The target was the flagellar biosynthesis repressor FlbT from Rhodobacterales.

Target sequence: MGLRIRLKSGERVILNGCVIRNVGGSRMDIEVENRSDVLRGDEIISKKDACTPVRGIAHAIQHALASRDHREELLPHISSSLNAIEAVLNPVVAPAIEAVRDCINKEDYYGALKSLGPLLAREAQLLRLAAPSGAAPGVAA

Starting minibinder sequence: DIEEEIEAYASLVIESVPGDERQARRMLKLLREAREIFRSQGGSPREYVAFVRAVLERAIRERRRRLSQ

A model of the two together, with the target as the first chain:
């Protein structure tokens, strides 16, 4: 029925755009009893981890989800950043980019974050490029 | 083409590092010079990609450092 969320001391959850942090000294358990948009601690991108373009887009959308007051300044930045990454990444990610744009147009920032998955994966692939191909690829694999 | 993709991506990362335009300009110059060697002087595609990745990793390290301050 409901979603159980466990928060260690200092951990955060974003619930329907509200950022909640456990400021206590022990773990807490909460239950969200109705349908809600939930980003758990491991899904939350910290500012320091937003050090690459697509993670930066994710962090900006996350901020737009959490704060209605900053959306006017964030949305142009998100749009510009999406355009920039669209120009450099393999066209295979184009459907994911359009899904992100569609979600943003509907003010569905949670959906936009989920739609970034393929872009995050492509960025990670570029960063993880294996040993040089001339280094006996079969051995390096 | 992966060489073009990683180069364009690296340029984007370098251009997005805040507060050090001189360093960004130097990094972009290095990428341009490496591209010239690769395309016009018969440089190895593998060595070019390795160089671009090294520059990219440095730019990301610098961005992470600045975001941690």
């Amino acid at each position: 029925m409901g979603l159980r969320i466990r928060l260690k001391s200092g951990e955060r959850v974003i619930l329907n755009g509200c950022v909640i942090r456990n400021v206590g000294g022990s773990r807490m358990d909460i239950e969200v009893e109705n349908r809600s948009d939930v980003l758990r601690g491991d899904e939350i991108i910290s500012k320091k981890d937003a050090c690459t373009p697509v993670r930066g887009i994710a962090h900006a959308i996350q901020h737009a989800l959490a704060s209605r007051d900053h959306r006017e300044e964030l949305l142009p930045h998100i749009s510009s950043s999406l355009n920039a990454i669209e120009a450099v990444l393999n066209p295979v990610v184009a459907p994911a980019i359009e899904a992100v744009r569609d979600c943003i147009n509907k003010e569905d920032y949670y959906g936009a974050l989920k739609s970034l998955g393929p872009l995050l994966a492509r960025e990670a692939q570029l960063l993880r490029l294996a040993a040089p191909s001339g280094a006996a690829p079969g051995v390096a694999a | 083409d992966i060489e073009e993709e990683i180069e364009a991506y690296a340029s984007l990362v370098i251009e997005s590092v805040p507060g050090d335009e001189r360093q960004a300009r130097r990094m972009l110059k290095l990428l341009r010079e490496a591209r010239e060697i690769f395309r016009s002087q018969g440089g190895s595609p593998r060595e070019y990609v390795a160089f671009v990745r090294a520059v990219l990793e440095r730019a990301i390290r610098e961005r992470r450092r600045r975001l941690s301050q």

All structures and outcomes described here were computed, and none was checked by experiment.

The first step, E5Y/R63H, altered both contacting helices of the starting design, which served as the incumbent, or best design so far. Binder Glu5, in helix 1, had lain against target Leu89, Asn90 and Leu126, with a hydrogen bond to the Asn90 backbone and a salt bridge to Arg122. Binder Arg63, in helix 3, had touched target Cys51 and hydrogen-bonded to its backbone. The pair was predicted to be strongly deleterious. No reliable complex emerged, so neither substitution could be blamed alone, although tyrosine could not have supplied the salt bridge.

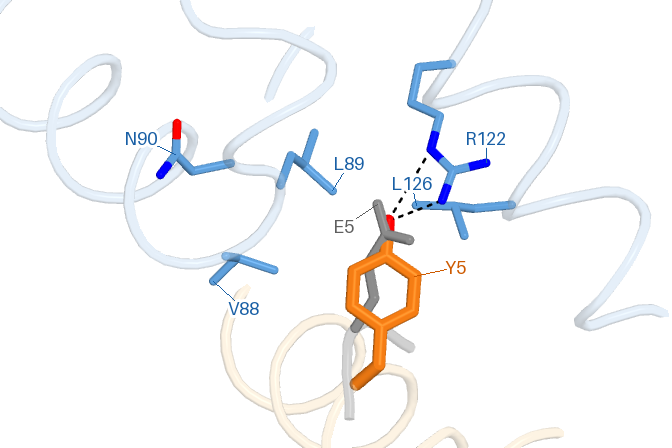
E5Y near target Leu89, Asn90, Arg122 and Leu126, with the old side chain gray, the new one orange and target residues blue. The close-ups each come from a single predicted structure, whose polar contacts are dashed; the text counts only contacts that most of the models share.

The second step, E5F/I60K, replaced the same glutamate along with binder Ile60, which had rested on target Thr52 and Leu127. Predicted binding was greatly reduced, and the binder could not be placed with confidence. Removing a charge beside Arg122 and adding one at a largely nonpolar contact were both plausible liabilities.

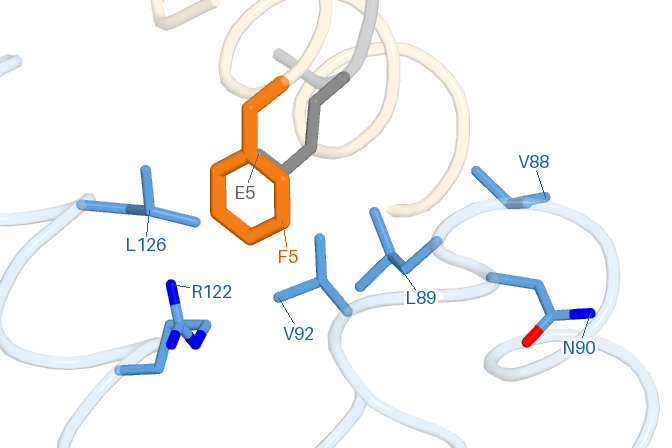
E5F beside target Leu89, Asn90, Arg122 and Leu126.

Next came R53Y/L67A, both in helix 3. Binder Arg53 had touched target Leu129 and hydrogen-bonded to its backbone, while Leu67 had met target Lys47 and Cys51. The variant was predicted to bind more tightly and became the incumbent. Tyr53 lay across target Ala130, Ala131 and Pro132, whereas Ala67 only grazed Lys47. Elsewhere, binder Ile6 gained target Ala130, Leu12 gained Val88, and Ile60 exchanged Leu127 for Val139. A flat ring plausibly suited the small, nonpolar alanine and proline side chains, though its contribution was not isolated.

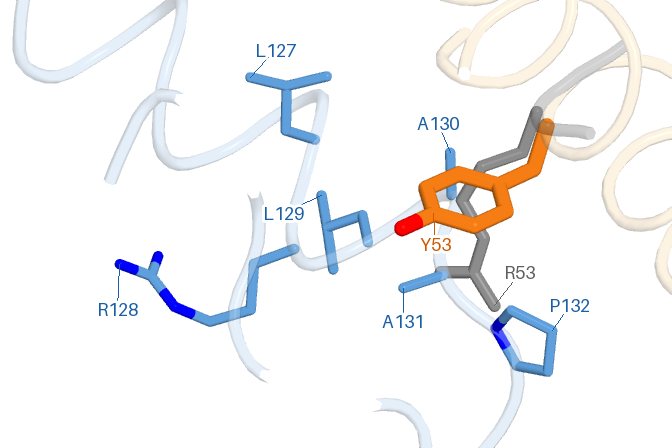
R53Y beside target Leu129, Ala130, Ala131 and Pro132.

The fourth step, R46S/R64Q, removed two arginines. In the incumbent, binder Arg46 had hydrogen-bonded to the backbone of target Leu129 and Ala131, and Arg64 had leaned on target Cys51. These substitutions were predicted to diminish binding sharply. Gln64 still touched Cys51, but Ser46 made no lasting contact. Binder Ile6 and Val49 lost target Ala130, and Tyr53 traded Ala131 for Leu129. Serine was probably too short to reach the backbone and steady this region.

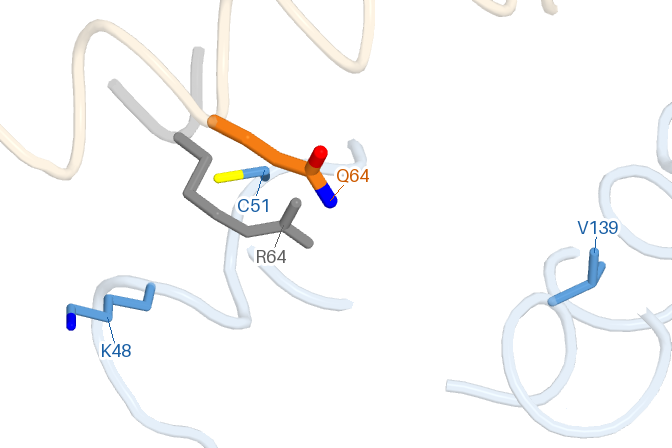
R64Q near target Lys48, Cys51 and Val139.

V49L/L56I reshaped two hydrophobic side chains of helix 3. Binder Val49 had contacted target Ala130, and Leu56 had contacted target Leu127. Predicted binding was improved, and both substitutions passed into the new incumbent. Leu49 only brushed Leu129 and Ala130, and Ile56 scarcely reached Leu127. Binder Ile6 picked up target Leu126, while Tyr9 lost Ile85 and Ile60 lost Val139. These contacts offered no clear explanation for the gain.

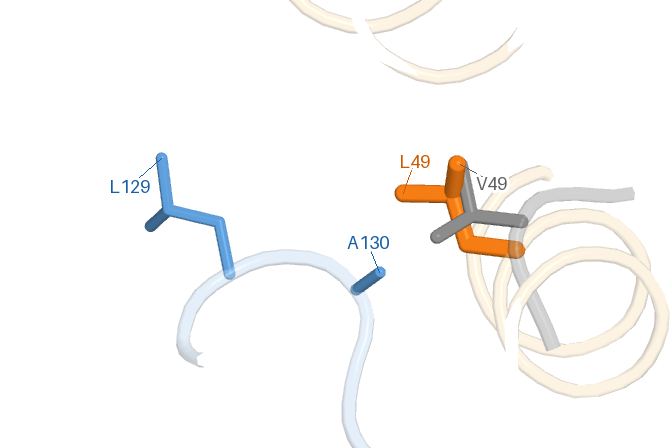
V49L beside target Leu129 and Ala130.

The sixth step was V13M/R63Y. Binder Val13 had sat against target Pro53, and Arg63 against target Cys51. The result was expected to be a weaker binder and was set aside. Met13 reached Thr52 as well as Pro53, and Tyr63 touched Ala50 and Cys51 while hydrogen-bonding to the backbone of Lys47 and Ala50. Binder Ile56 settled onto target Leu127, but Leu12 lost Val88. The added contacts evidently brought no net advantage, perhaps because the larger side chains disturbed the seating of helix 1.

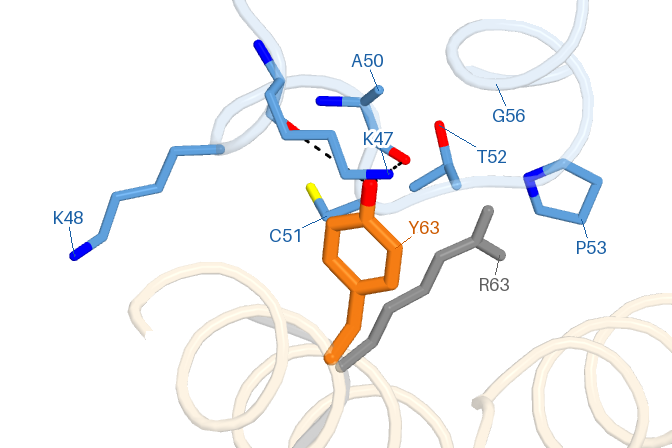
R63Y near target Lys47, Ala50 and Cys51.

E5A/R63Y combined the same tyrosine, in place of the arginine touching target Cys51, with truncation of the glutamate that bonded to target Asn90 and Arg122. This design was predicted to bind far more weakly, and no dependable pose was found. Because Tyr63 had been compatible with a defined complex in the preceding step, the loss of Glu5 was the likelier cause.

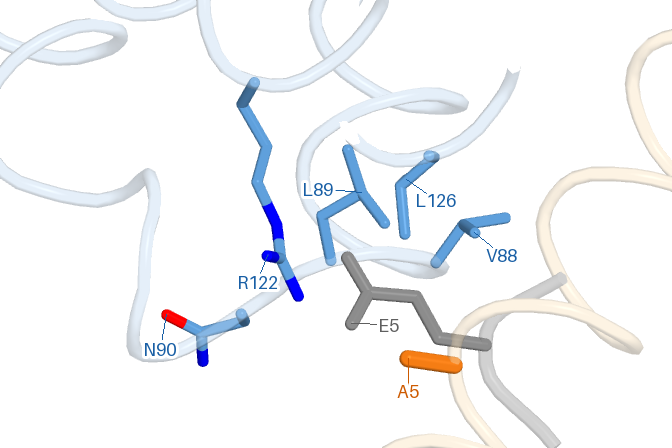
E5A near target Leu89, Asn90, Arg122 and Leu126.

The eighth step introduced Y9Q/A67V. Binder Tyr9, in helix 1, had nestled among target Pro53, Val88, Glu123, Leu126 and Leu127 and hydrogen-bonded to Glu123, while Ala67 had only grazed target Lys47. Predicted binding fell steeply, leaving the binder's position uncertain. Glutamine could form hydrogen bonds but lacked the broad ring that had occupied this hydrophobic site, making it a more likely culprit than the peripheral valine.

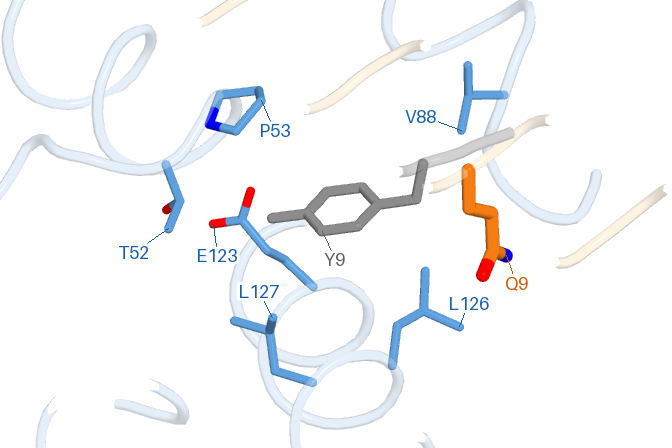
Y9Q overlaid on the incumbent's pose, among target Pro53, Val88, Glu123, Leu126 and Leu127.

In E5L/A67G, leucine replaced the glutamate whose contacts included target Asn90 and Arg122, and glycine replaced the alanine near target Lys47. The combination was predicted to be highly deleterious. Leu5 still met target Leu89 and Leu126 but made neither the hydrogen bond nor the salt bridge, and Gly67 skimmed Lys47 and Lys48. Binder Ile6 lost target Leu126, while Ile60 regained Val139. Hydrophobic contact alone seemed insufficient at position 5, although glycine might also have loosened the end of helix 3.

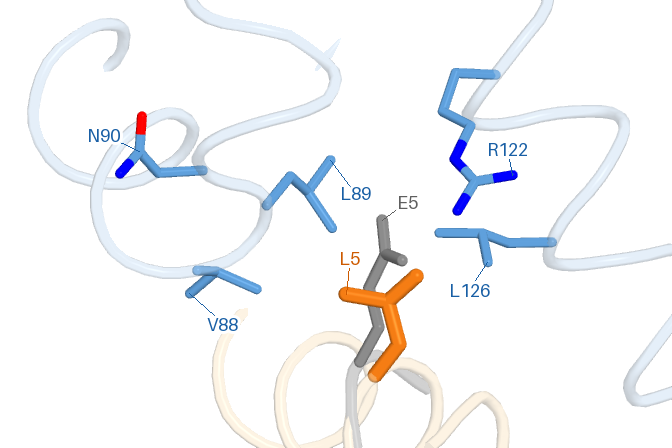
E5L beside target Leu89, Asn90, Arg122 and Leu126.

The tenth step, E5P/R46Y, changed two polar contacts: binder Glu5 had engaged target Asn90 and Arg122, and Arg46 had hydrogen-bonded to the backbone of target Leu129 and Ala130. A much weaker binder was expected, with no credible docked arrangement. Neither replacement offered the original charged group, and proline might additionally have distorted helix 1.

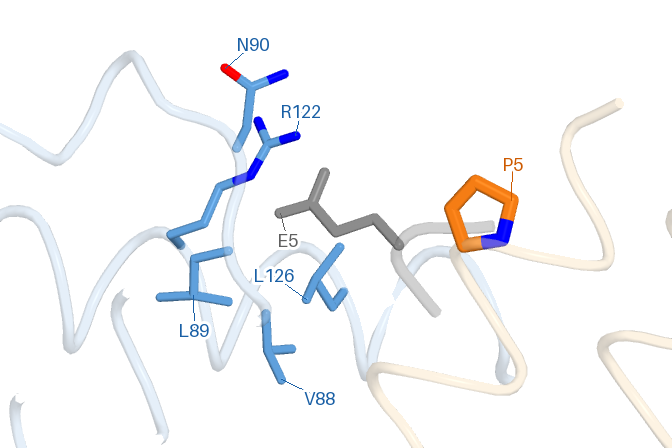
E5P overlaid on the incumbent's pose, near target Leu89, Asn90, Arg122 and Leu126.

A8I/Y53W enlarged binder Ala8, which had faced target Val88, and Tyr53, which had covered target Ala130, Ala131 and Pro132. Together they were predicted to diminish binding greatly. Trp53 kept the tyrosine's partners and extended to Leu127 and Val139. Ile8 still touched Val88, but binder Glu5 lost target Leu89 and Leu12 lost Ala84. Those losses on either side of position 8 suggested that the branched isoleucine had wedged helix 1 away from the target.

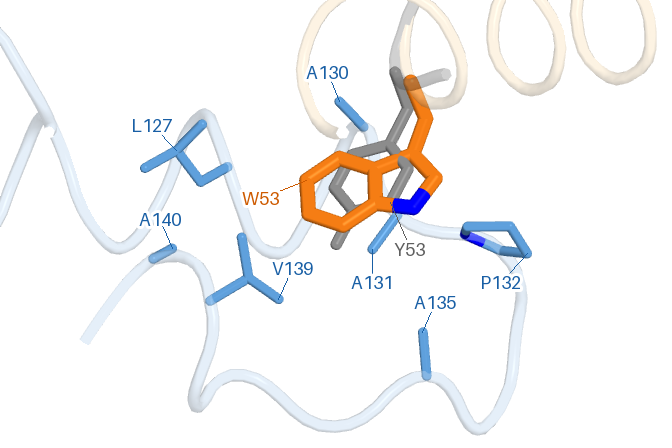
Y53W near target Leu127, Ala130, Ala131, Pro132 and Val139.

The twelfth step made the conservative substitutions E5D/Y53F. It shortened the glutamate that spanned target Leu89, Asn90, Arg122 and Leu126, and removed the hydroxyl from the ring lying on target Ala130 through Pro132. Predicted binding was reduced. Phe53 preserved the ring's contacts, whereas Asp5 retained only the salt bridge to Arg122. Binder Ile6 also lost target Leu126, and Ile60 gained Val139. Position 5 therefore appeared to need glutamate's length as well as its charge, though a role for the tyrosine hydroxyl was not excluded.

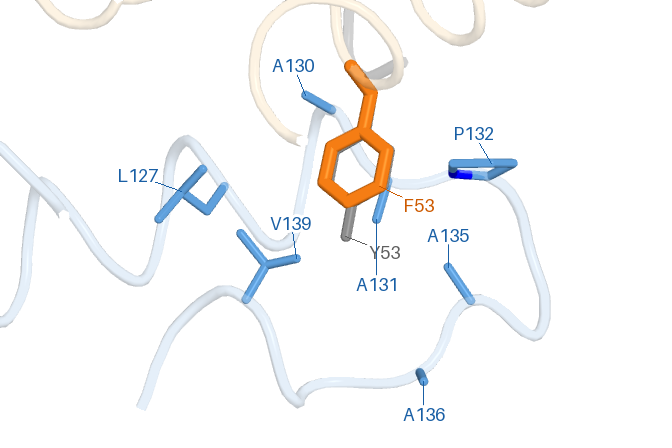
Y53F beside target Ala130, Ala131 and Pro132.

I2P/I56E followed. Binder Ile2, at the start of helix 1, had touched target Leu129, and Ile56 had made marginal contact with target Leu127. The variant was predicted to bind much more weakly and had no well-defined position on the target. A carboxylate beside Leu127 could have been costly to desolvate, but the effect of the proline could not be separated from it.

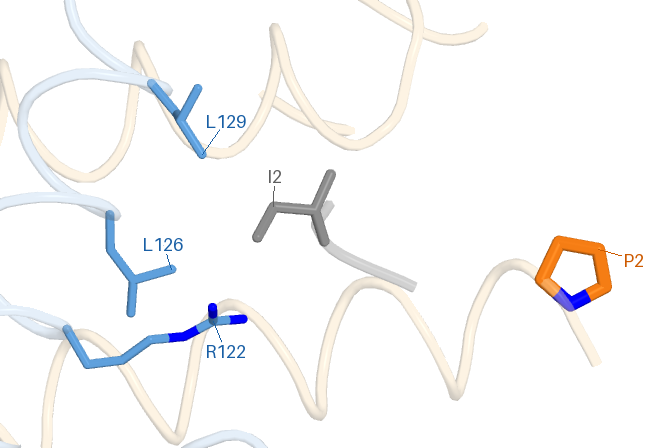
I2P overlaid on the incumbent's pose, near target Arg122, Leu126 and Leu129.

The fourteenth step, Y53R/I56H, restored the original arginine in place of the ring on target Ala130 through Pro132 and replaced the isoleucine bordering target Leu127. It was predicted to be severely deleterious, and the binder shifted on the target. Arg53 now touched Leu127 and hydrogen-bonded to its backbone, while His56 merely brushed Cys51. Binder Leu49 gained target Ala130, but Ile6 lost Leu126 and Ala130, and Ile60 lost Thr52. Polar groups at both positions seemed poorly matched to this nonpolar surface.

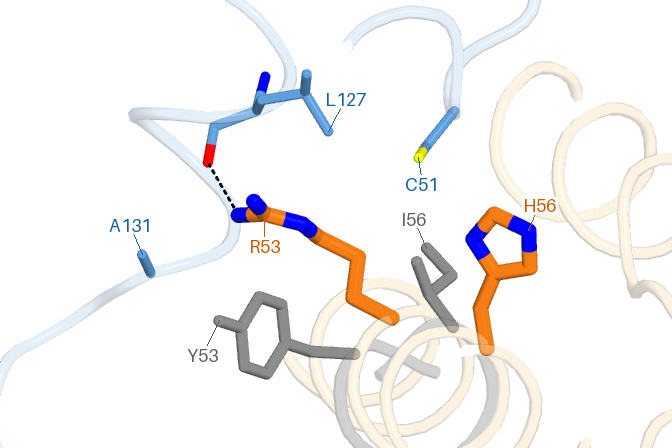
Y53R/I56H near target Cys51, Leu127 and Ala131, with the previous binder overlaid on the new pose.

R46Q/Y53M altered two residues facing the same stretch of the target, where binder Arg46 had bonded to the Leu129 and Ala130 backbone and Tyr53 had covered Ala130 through Pro132. Predicted binding was reduced by a wide margin. Gln46 found no stable partner, and Met53 reached only Ala130. Binder Ile6 also lost target Ala130, and Arg64 lost Lys48. Glutamine apparently lacked the arginine's reach, and methionine the breadth of a ring.

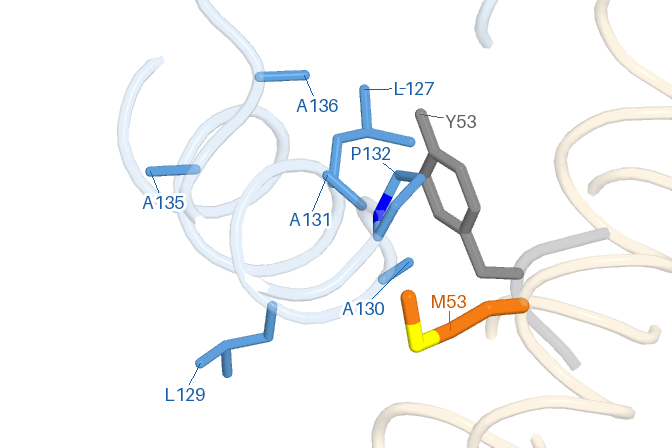
Y53M near target Ala130, Ala131 and Pro132.

The sixteenth step, R46K/L49T, exchanged the arginine bonded to the target's Leu129 and Ala130 backbone for another cation, and shrank binder Leu49, which had lightly touched the same residues. The design was expected to be a weaker binder. Lys46 held no persistent contact, although Thr49 rested on Ala130. Binder Ile6 lost target Leu126, while Tyr9 gained Ile85 and Ala67 closed on Lys47. Positive charge alone seemed inadequate at position 46, probably because arginine's forked guanidinium group was better at bridging backbone carbonyls.

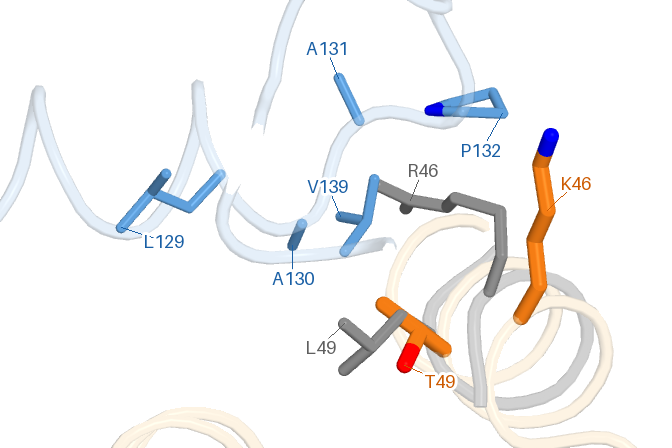
R46K/L49T near target Leu129, Ala130 and Ala131.

A50R/Y53W replaced binder Ala50, which had just skirted target Ala130 and Pro132, and the tyrosine lying over Ala130 through Pro132. These substitutions were predicted to diminish binding. Arg50 formed no sustained contact, Trp53 added target Leu127 to the ring's partners, and binder Ala67 met target Lys47. The contacts did not account for the decline. It was milder than with A8I/Y53W, however, which strengthened the suspicion that Ile8 had been poorly tolerated.

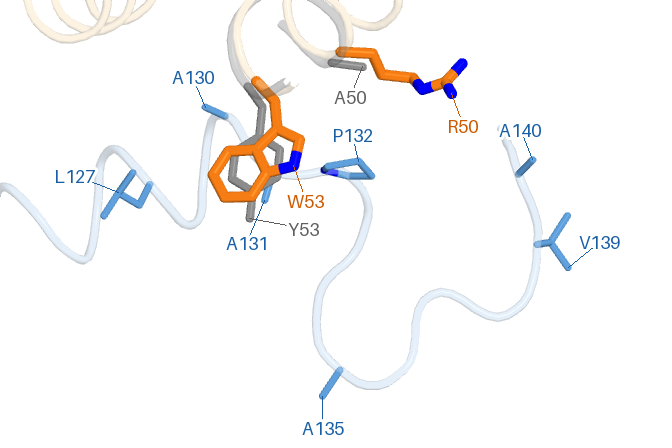
A50R/Y53W near target Leu127, Ala130, Ala131 and Pro132.

The eighteenth step was Y9M/I60Y. Binder Tyr9 had lain between target Pro53, Val88, Leu126 and Leu127 while hydrogen-bonding to Glu123, and Ile60 had rested on target Cys51 and Thr52. The variant was predicted to bind far more weakly, and no trustworthy complex was obtained. Methionine, like glutamine earlier, could not reproduce a ring tipped with a hydroxyl, and Tyr60 might have been too bulky for its site.

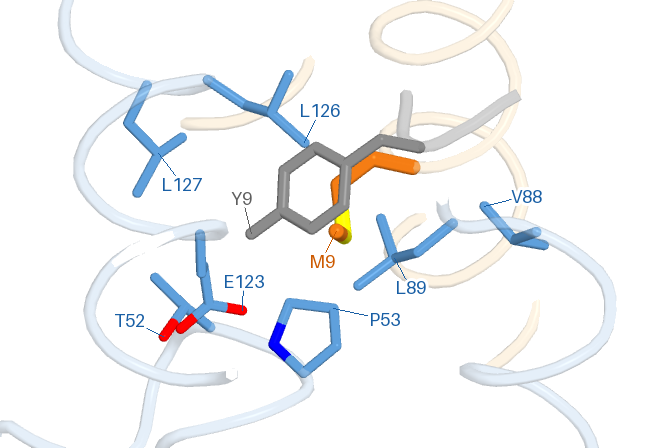
Y9M among target Pro53, Val88, Glu123, Leu126 and Leu127.

The best design overall was the incumbent from the fifth step, carrying V49L/R53Y/L56I/L67A. It was predicted to bind more tightly than the starting design, with a confidently modelled interface.

Final sequence: DIEEEIEAYASLVIESVPGDERQARRMLKLLREAREIFRSQGGSPREYLAFVYAVIERAIRERRRRASQ

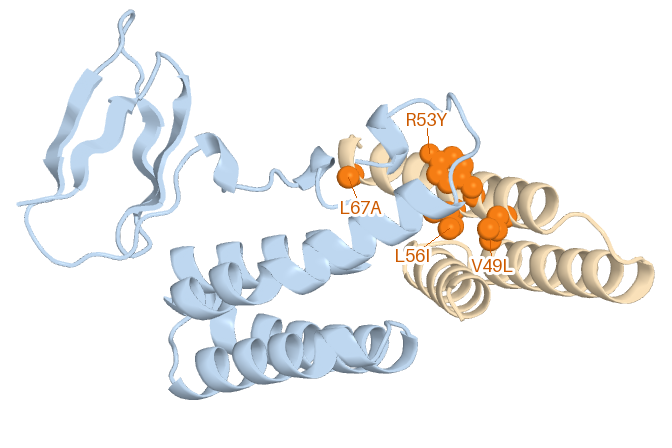
The final complex, with the target pale blue, the binder pale orange and the side chains that differ from the start shown as orange spheres.

Because substitutions always came in pairs, preferences at single positions remained inferences. On binder helix 1, the predictions favored glutamate at position 5, long enough to lie along target Leu89 and Leu126 while bonding to Asn90 and Arg122. They favored tyrosine at position 9, filling the hydrophobic site around target Pro53, Val88, Leu126 and Leu127 and donating a hydrogen bond to Glu123. Aliphatic residues at positions 2, 6, 12 and 13 completed this face, with a small alanine at position 8 opposite target Val88.

On helix 3, the predictions favored arginine at position 46 for the target backbone at Leu129 and Ala130, and an aromatic ring, preferably tyrosine, at position 53 over Ala130 through Pro132. Aliphatic side chains suited positions 49, 56 and 60, Arg63 and Arg64 lay against target Cys51 and Lys48, and alanine sufficed at position 67. They argued against replacing Glu5, Tyr9 or Arg46, placing polar or charged groups at positions 56 and 60, or adding bulk merely to touch more of the target.